# Reading a nanobody interface on a Pop8-like protein

The starting design is a nanobody that lays its CDR3 loop along a strand of its target, the ribonucleases P/MRP subunit Pop8-like domain-containing protein from Strophariaceae.

Target sequence: MQTTFLKAENFYFRLKVAPPTKNDLAIRKTIADALSQSFGQTSAATFLDILWTSEDGKECVIRVQRGDATKVAAALASWKELPRLSVSNESAFLPSILPTNGGL

Starting nanobody: DVQLVESGGGSVQAGGSLRLSCAASGKLFNVLAKGWFRQAPGKEREGVAAGDVDDGGTYYADSVKGRFTVSLDNAENTVYLQMNSLKPEDTALYYCAAISKVRPSPTRSQIYFYWGQGTQVTVSS

This is the structural model for those sequences.
């Protein structure tokens, strides 16, 4: 599978969340802490938008800037505290990563 | 009760071009992306192209890259799909979609899809 991002400036991750939570603020804090741990405190201010959390709290979709995508992925992979956040899918094409029944 | 309305579909010979447009009947709030999906008979709906509303970035499925161009109107509420070098495999019902973020509570985010009714594109060999 090959994706071209000639003009795209955003990037999206679908994350598994364990233990589950629907709380955006908790997820945001965890990601900020992971970034700070791996790359220093100024990295905690990396732009992050949480777009969707699943009804059971086991998944979410986040948006980052494309230039930050590798940094965010590395921080999450190195993060060993709870809640654990693991990347299950990633794409520059938002519709391909979201559930198809999002509100219809 | 906001509706997306597609236009510009039709029949064309292989190698030809079509331009689809999509307008919203009312105001959409918190839109993240607007784009195009398509569905051929007997197949699942697939994403074709999308534009990010915030930064204007675009994304294309590999099967249409270099042939299709999505653009968002500077006057807002309209998204276009320019389809060039059309092939018979592009034959499908093309849907406009808008993807909005909604917040049922201060700590919860959800996604809401608005869909058009679709416009038929038929490419003859």
């Amino acid at each position: 599978m090959q994706t071209t991002f000639l003009k795209a400036e955003n990037f999206y991750f679908r994350l598994k969340v364990a233990p589950p939570t629907k709380n955006d603020l908790a997820i945001r804090k965890t990601i900020a802490d992971a970034l700070s741990q791996s790359f220093g405190q100024t990295s905690a201010a990396t732009f992050l938008d949480i777009l969707w959390t699943s009804e059971d709290g086991k998944e979410c979709v986040i948006r980052v800037q494309r230039g930050d995508a590798t940094k965010v992925a590395a921080a999450l992979a190195s993060w060993k505290e709870l809640p654990r956040l693991s990347v299950s899918n990633e794409s520059a094409f938002l519709p391909s990563i979201l559930p198809t029944n999002g509100g219809l | 009760d906001v509706q997306l309305v597609e236009s510009g579909g039709g029949s064309v010979q292989a190698g030809g071009s079509l331009r689809l447009s999509c307008a919203a009947s009312g105001k959409l709030f918190n839109v993240l992306a607007k784009g195009w999906f398509r569905q051929a008979p007997g197949k699942e709906r697939e994403g074709v192209a999308a534009g990010d509303v915030d930064d204007g970035g675009t994304y294309y499925a590999d099967s249409v890259k270099g042939r299709f161009t999505v653009s968002l109107d500077n006057a807002e509420n309209t998204v276009y799909l320019q389809m060039n070098s059309l092939k018979p495999e592009d034959t499908a019902l093309y849907y406009c979609a808008a993807i909005s973020k909604v917040r049922p509570s201060p700590t919860r985010s959800q996604i809401y899809f608005y869909w058009g009714q679709g416009t038929q594109v038929t490419v003859s060999s």

Numbering is sequential along each chain, with no antibody scheme, and residues are the nanobody's unless marked as the target's. CDR3 meets target D49 to E55 and the neighbouring K22 to D24. CDR2 reaches target E9, N10 and Y12, while side chains from all three loops and the framework cover a hydrophobic patch at target F93, L94, P95 and L98.

All structures and outcomes here are a model's predictions, not measurements. Each step edits the incumbent, the best design so far.

## CDR3 and the hydrophobic patch

Step 1 makes L32M, I99L, R108K and S109Y. L32 touches target L51 and L94, I99 touches target P95, R108 forms a salt bridge with target E55, and S109 hydrogen-bonds to target D24, I50 and T53. The variant comes out behind in the prediction, with no reliable pose. Tyrosine may be too bulky for the serine's niche, though any of the edits could contribute.

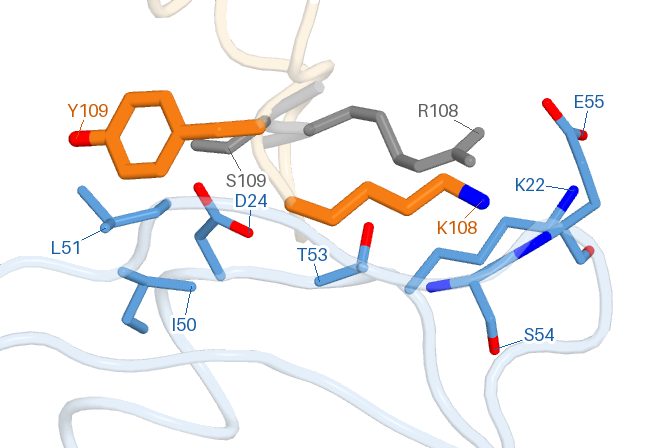
S109Y and R108K overlaid on the starting pose near target D24, T53 and E55, with old side chains gray, new ones orange and target residues blue. Only one of the repeated predictions is pictured each time, with dashes for its possible hydrogen bonds; the discussion ignores those that don't recur across predictions.

Step 2 pairs L32W, beside target L51 and L94, with R108Q, where arginine engages target T53 and E55. This is predicted to diminish binding, and the model cannot place the nanobody confidently. Crowding by tryptophan and loss of the positive charge are both plausible causes.

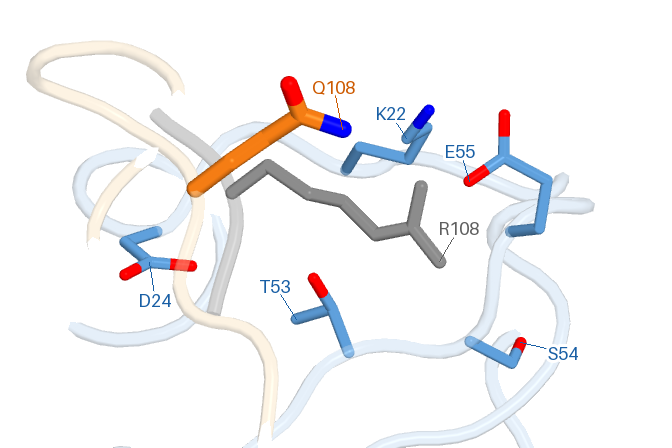
R108Q near target K22, T53 and E55.

Step 3 combines D54N, G57P and F113G. D54 grazes target R63, G57 has no regular partner, and F113 rests on target L98 and G102. By the model, this design is less likely to bind. Its placement is uncertain, perhaps partly because glycine leaves target L98 uncovered.

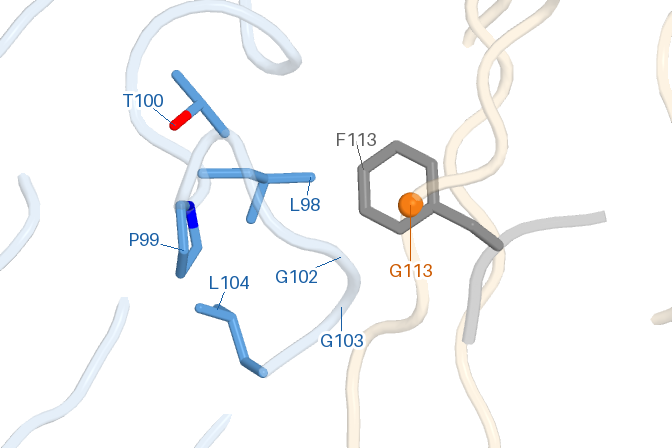
F113G near target L98 and G102.

Step 4 brings L32F, Y59F, R108L and F113I. L32, Y59 and F113 touch target L94, F93 and L98 respectively, and R108 pairs with target E55. The design falls behind in the prediction and has no dependable pose. Leucine cannot replace arginine's polar contacts, which may matter alongside the reshaped hydrophobic surface.

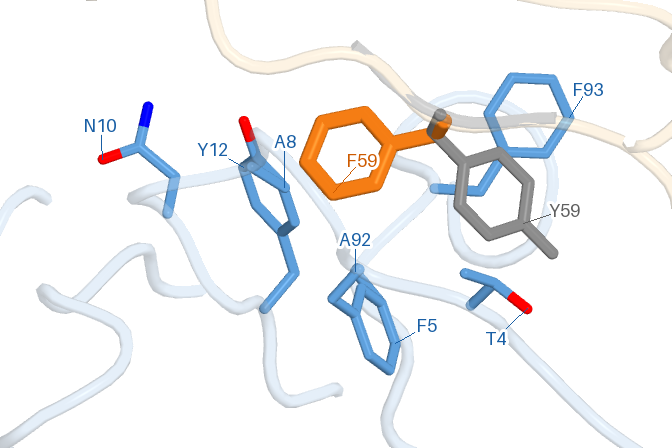
Y59F overlaid on the starting pose near target A92 and F93.

## CDR2 and the target's N-terminal segment

Step 5 makes only D55T, where aspartate lies against target E9. The edit is predicted to boost binding and joins the incumbent. Threonine sits against target A8, while F113 loses target G102. Removing a negative charge beside a glutamate may help, as may the fit of a small polar side chain.

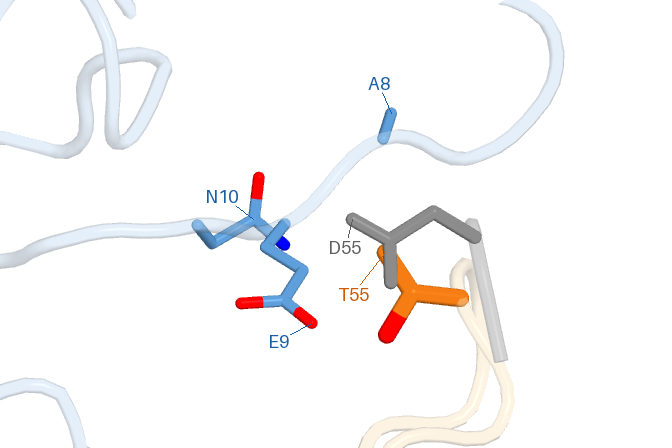
D55T beside target A8, E9 and N10.

Step 6 combines the reversal T55D with T107L. T55 touches target A8, and T107 lies against target N23 and L25. The pair comes out far behind in the prediction. D55 bonds to the backbone of target E9 and N10, but L107 keeps only its backbone bond to target D24, and R108 loses its bonds to target T53. Beyond undoing step 5, the edits may let a larger side chain displace CDR3.

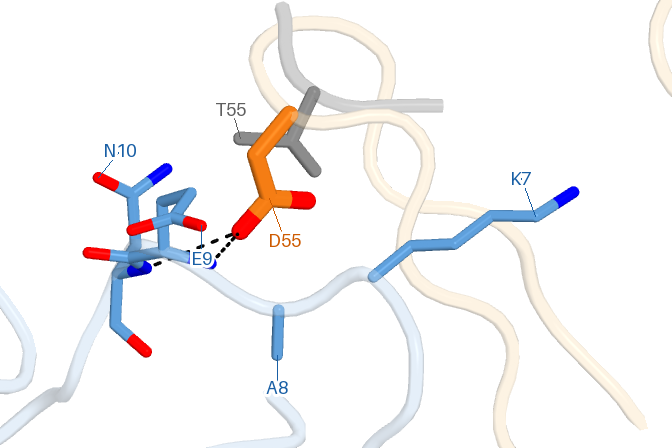
T55D beside target A8, E9 and N10.

## Along the target's strand

Step 7 introduces I99D, S109T and I111T. I99 touches target L94, P95 and L98, S109 links target D24 to the strand, and I111 covers target L51, W52 and L98. The model finds binding much less likely and settles on no clear pose. Putting charge and polarity against hydrophobic residues is probably costly.

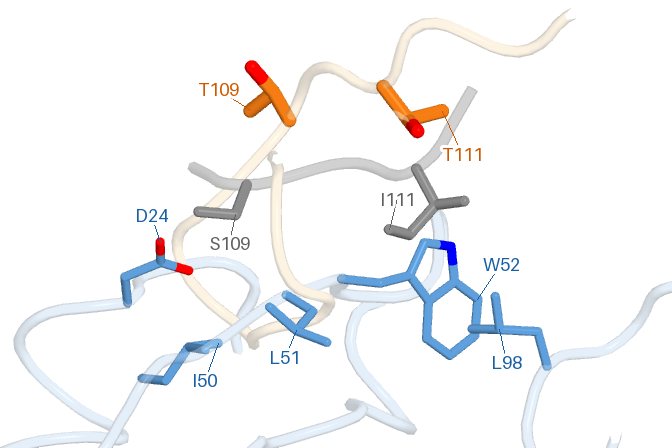
S109T and I111T overlaid on the incumbent's pose near target D24, L51 and W52.

Step 8 makes T55A, R108Y, S109N and Q110M. T55 touches target A8, and the other three all hydrogen-bond to target T53. Predicted binding diminishes sharply, leaving no trustworthy pose. Changing three consecutive residues may dismantle the polar network along the strand.

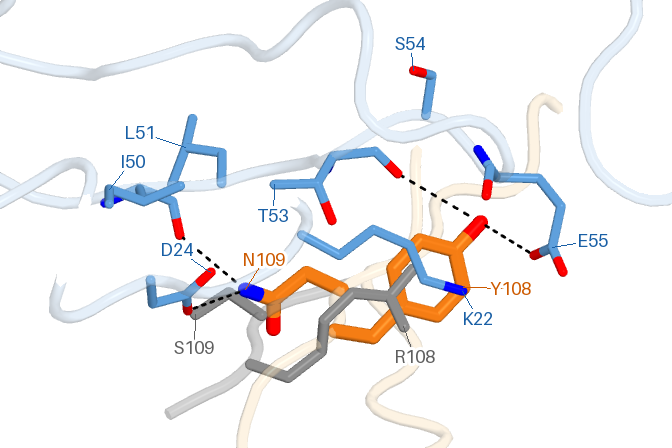
S109N and R108Y near target D24, T53 and E55.

## The flanking surfaces

Step 9 pairs Y59R with I111L. Y59 lies on target A92 and F93, and I111 on target L51, W52 and L98. The variant trails the incumbent in the prediction. R59 touches target F93 and L104 and bonds to target S96, while L111 keeps the same partners. These contacts do not explain the decline.

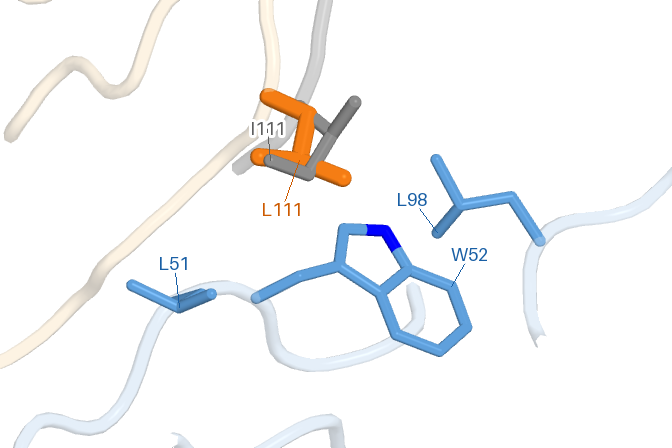
I111L beside target L51, W52 and L98.

Step 10 tries T55L alone, at the contact with target A8. The model rates it less likely to bind. Leucine lies against target E9 instead. Since it too is uncharged, threonine's advantage probably involves its size or hydroxyl.

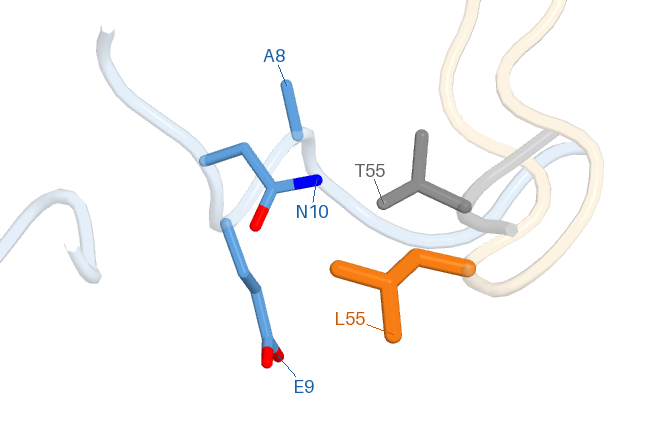
T55L beside target A8, E9 and N10.

Step 11 enlarges two side chains with A33F and F113W. A33 only brushes target L94, and F113 rests on target L98. The design comes out ahead in the prediction and becomes the incumbent. F33 reaches target Y12, F93, L94 and P95, and W113 spans target P95 and L98. Fuller coverage of the patch plausibly outweighs a lost salt bridge between D54 and target R63, though neither edit is tested alone.

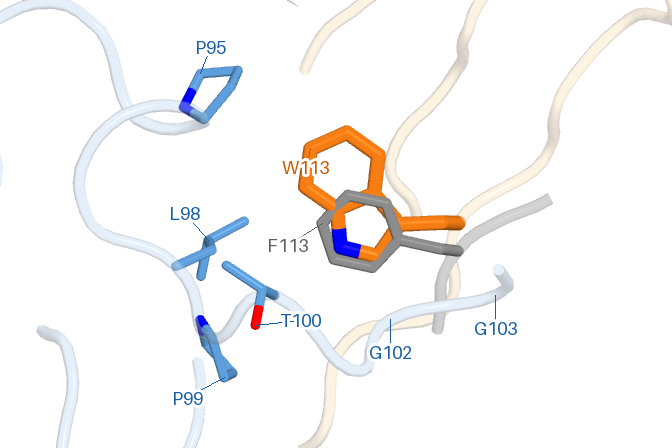
F113W beside target P95 and L98.

## The polar network

Step 12 makes D52Q, I99T, K101F and R108Y. D52 bonds to target N10 and Y12, I99 touches target P95 and L98, and K101 and R108 pair with target D49 and E55. The set is predicted to diminish binding greatly, and no convincing pose emerges. Removing two salt bridges together is a likely contributor.

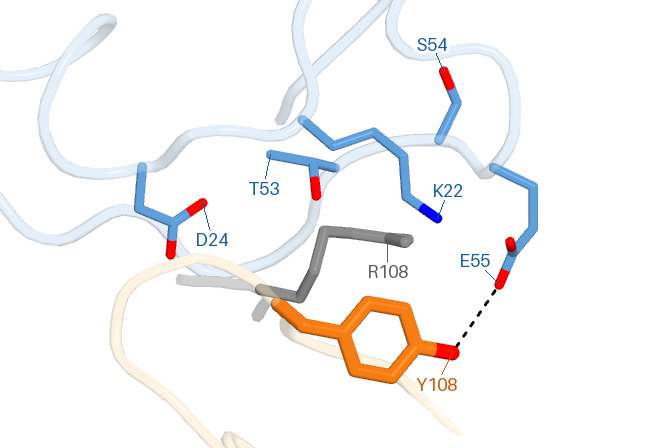
R108Y near target K22, T53 and E55.

Step 13 shortens two side chains with L32S and R108T, at contacts with target L51 and L94 and with target T53 and E55 respectively. It lands far behind in the prediction, without a reliable placement. Both replacements may be too short to reach the old partners.

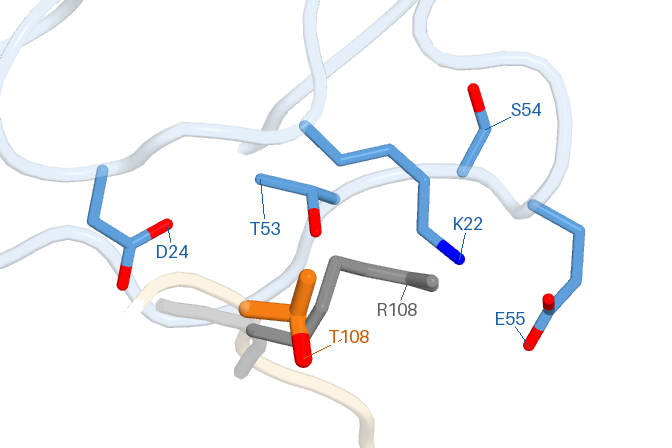
R108T near target K22, T53 and E55.

Step 14 combines I99V, at target P95 and L98, with S109E, where serine hydrogen-bonds to target D24, I50 and T53. By the model, binding is far less likely. V99 retains only target L98, while E109 loses those hydrogen bonds and brings its negative charge close to target D24. Repulsion there probably compounds the lost contacts.

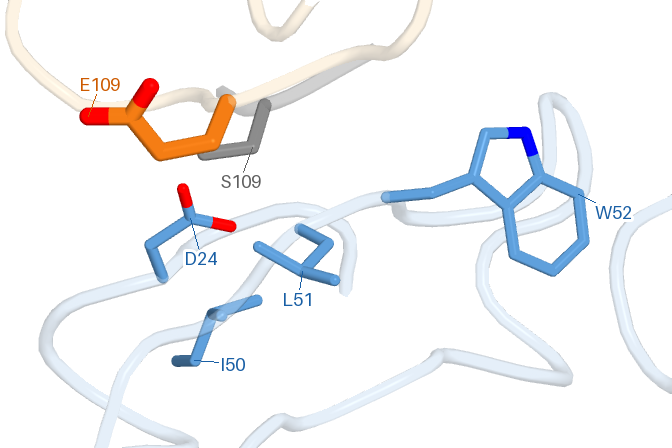
S109E beside target D24, I50 and L51.

## Loop backbones and the rim

Step 15 makes G56M, S100V and Q110G. The G56 backbone bonds to target K7, S100 has no consistent contact, and Q110 bonds to target W52 and T53. Together the edits are predicted to boost binding, and all carry forward. M56 grazes target K7, V100 remains without a partner, and G110 forms a backbone-to-backbone bond with target L51. Glycine may let CDR3 settle closer to the strand, consistent with added packing by K101 and R108, but its share is not isolated.

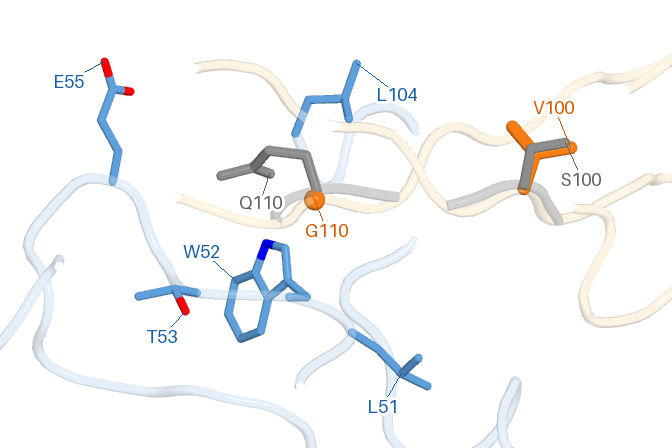
Q110G and S100V with target L51, W52 and T53.

Step 16 tests R103T, where arginine forms a salt bridge with target D24. The prediction is essentially unchanged, so the incumbent keeps R103. Threonine makes no lasting contact, suggesting that the bridge adds little, as is common when water competes for charged groups.

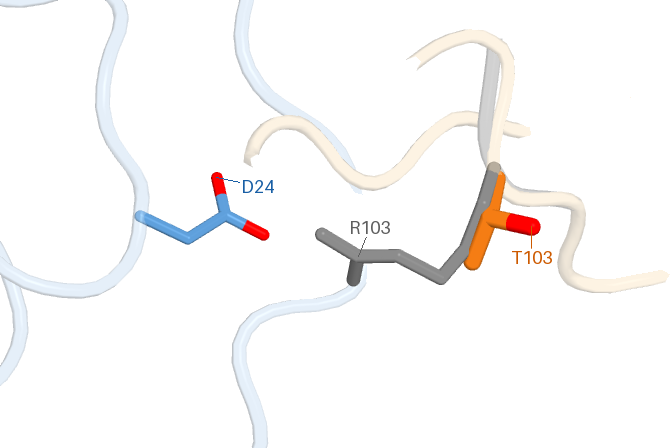
R103T with target D24.

Step 17 pairs T58L with T107S. T58 has no regular target partner, while T107 touches target N23 and bonds to the backbone of target D24. The variant comes out about level in the prediction and is not kept. S107 preserves both contacts and L58 adds none, so the methyl group at 107 seems dispensable.

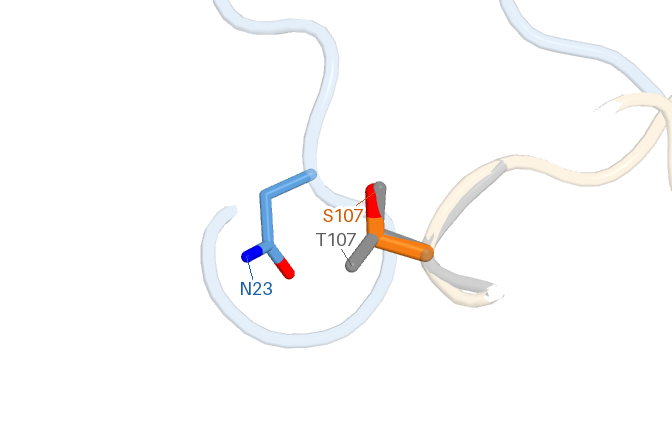
T107S beside target N23.

Step 18 combines V53P, G57S, P104A and T107S. Of the old residues, only T107 consistently meets the target, at its N23 and D24. The model finds this design more likely to bind, making it the incumbent. S107 adds a bond to the backbone of target K22, S57 and A104 brush target E9 and L104 respectively, and P53 has no steady partner. F37 regains target P95, while F33 loses target Y12 and L94. Since T107S brings no gain alongside T58L, altered loop shapes may contribute here.

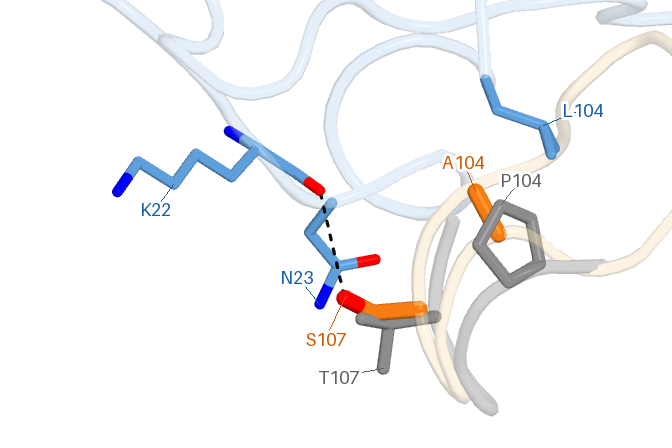
T107S and P104A with target K22, N23 and L104.

## The whole interface

The step 18 design is the best overall, far ahead of the start in the prediction and with a confidently modelled interface. It carries A33F, V53P, D55T, G56M, G57S, S100V, P104A, T107S, Q110G and F113W.

Final nanobody: DVQLVESGGGSVQAGGSLRLSCAASGKLFNVLFKGWFRQAPGKEREGVAAGDPDTMSTYYADSVKGRFTVSLDNAENTVYLQMNSLKPEDTALYYCAAIVKVRASPSRSGIYWYWGQGTQVTVSS

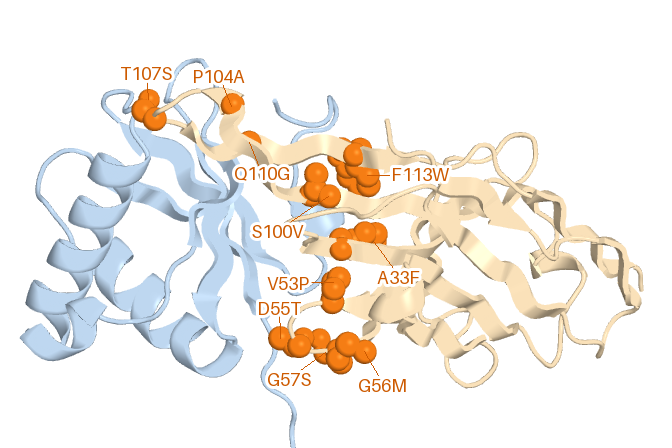
The final complex, with the target pale blue, the nanobody pale orange and side chains that differ from the start as orange spheres.

The predictions favor a CDR3 that hydrogen-bonds closely along target K22 to D24 and I50 to S54, using small residues: serine or threonine at 107, serine at 109 and, in the best combination, glycine at 110. Around these, they favor K101 opposite target D49 and the long, positive R108 beside target T53 and E55. The charge at 103 appears optional.

Over the hydrophobic patch, they favor aliphatic L32, I99 and I111 together with aromatic F33, F37, Y59 and W113. In CDR2, D52 bonds to target N10, and threonine suits position 55 better than aspartate or leucine.

The predictions argue against bulk at 107, bulk or negative charge at 109, polar residues at 32, 99 or 111, and replacing R108. Those warnings all come from combined edits, so they are firmer as a pattern than for any single position.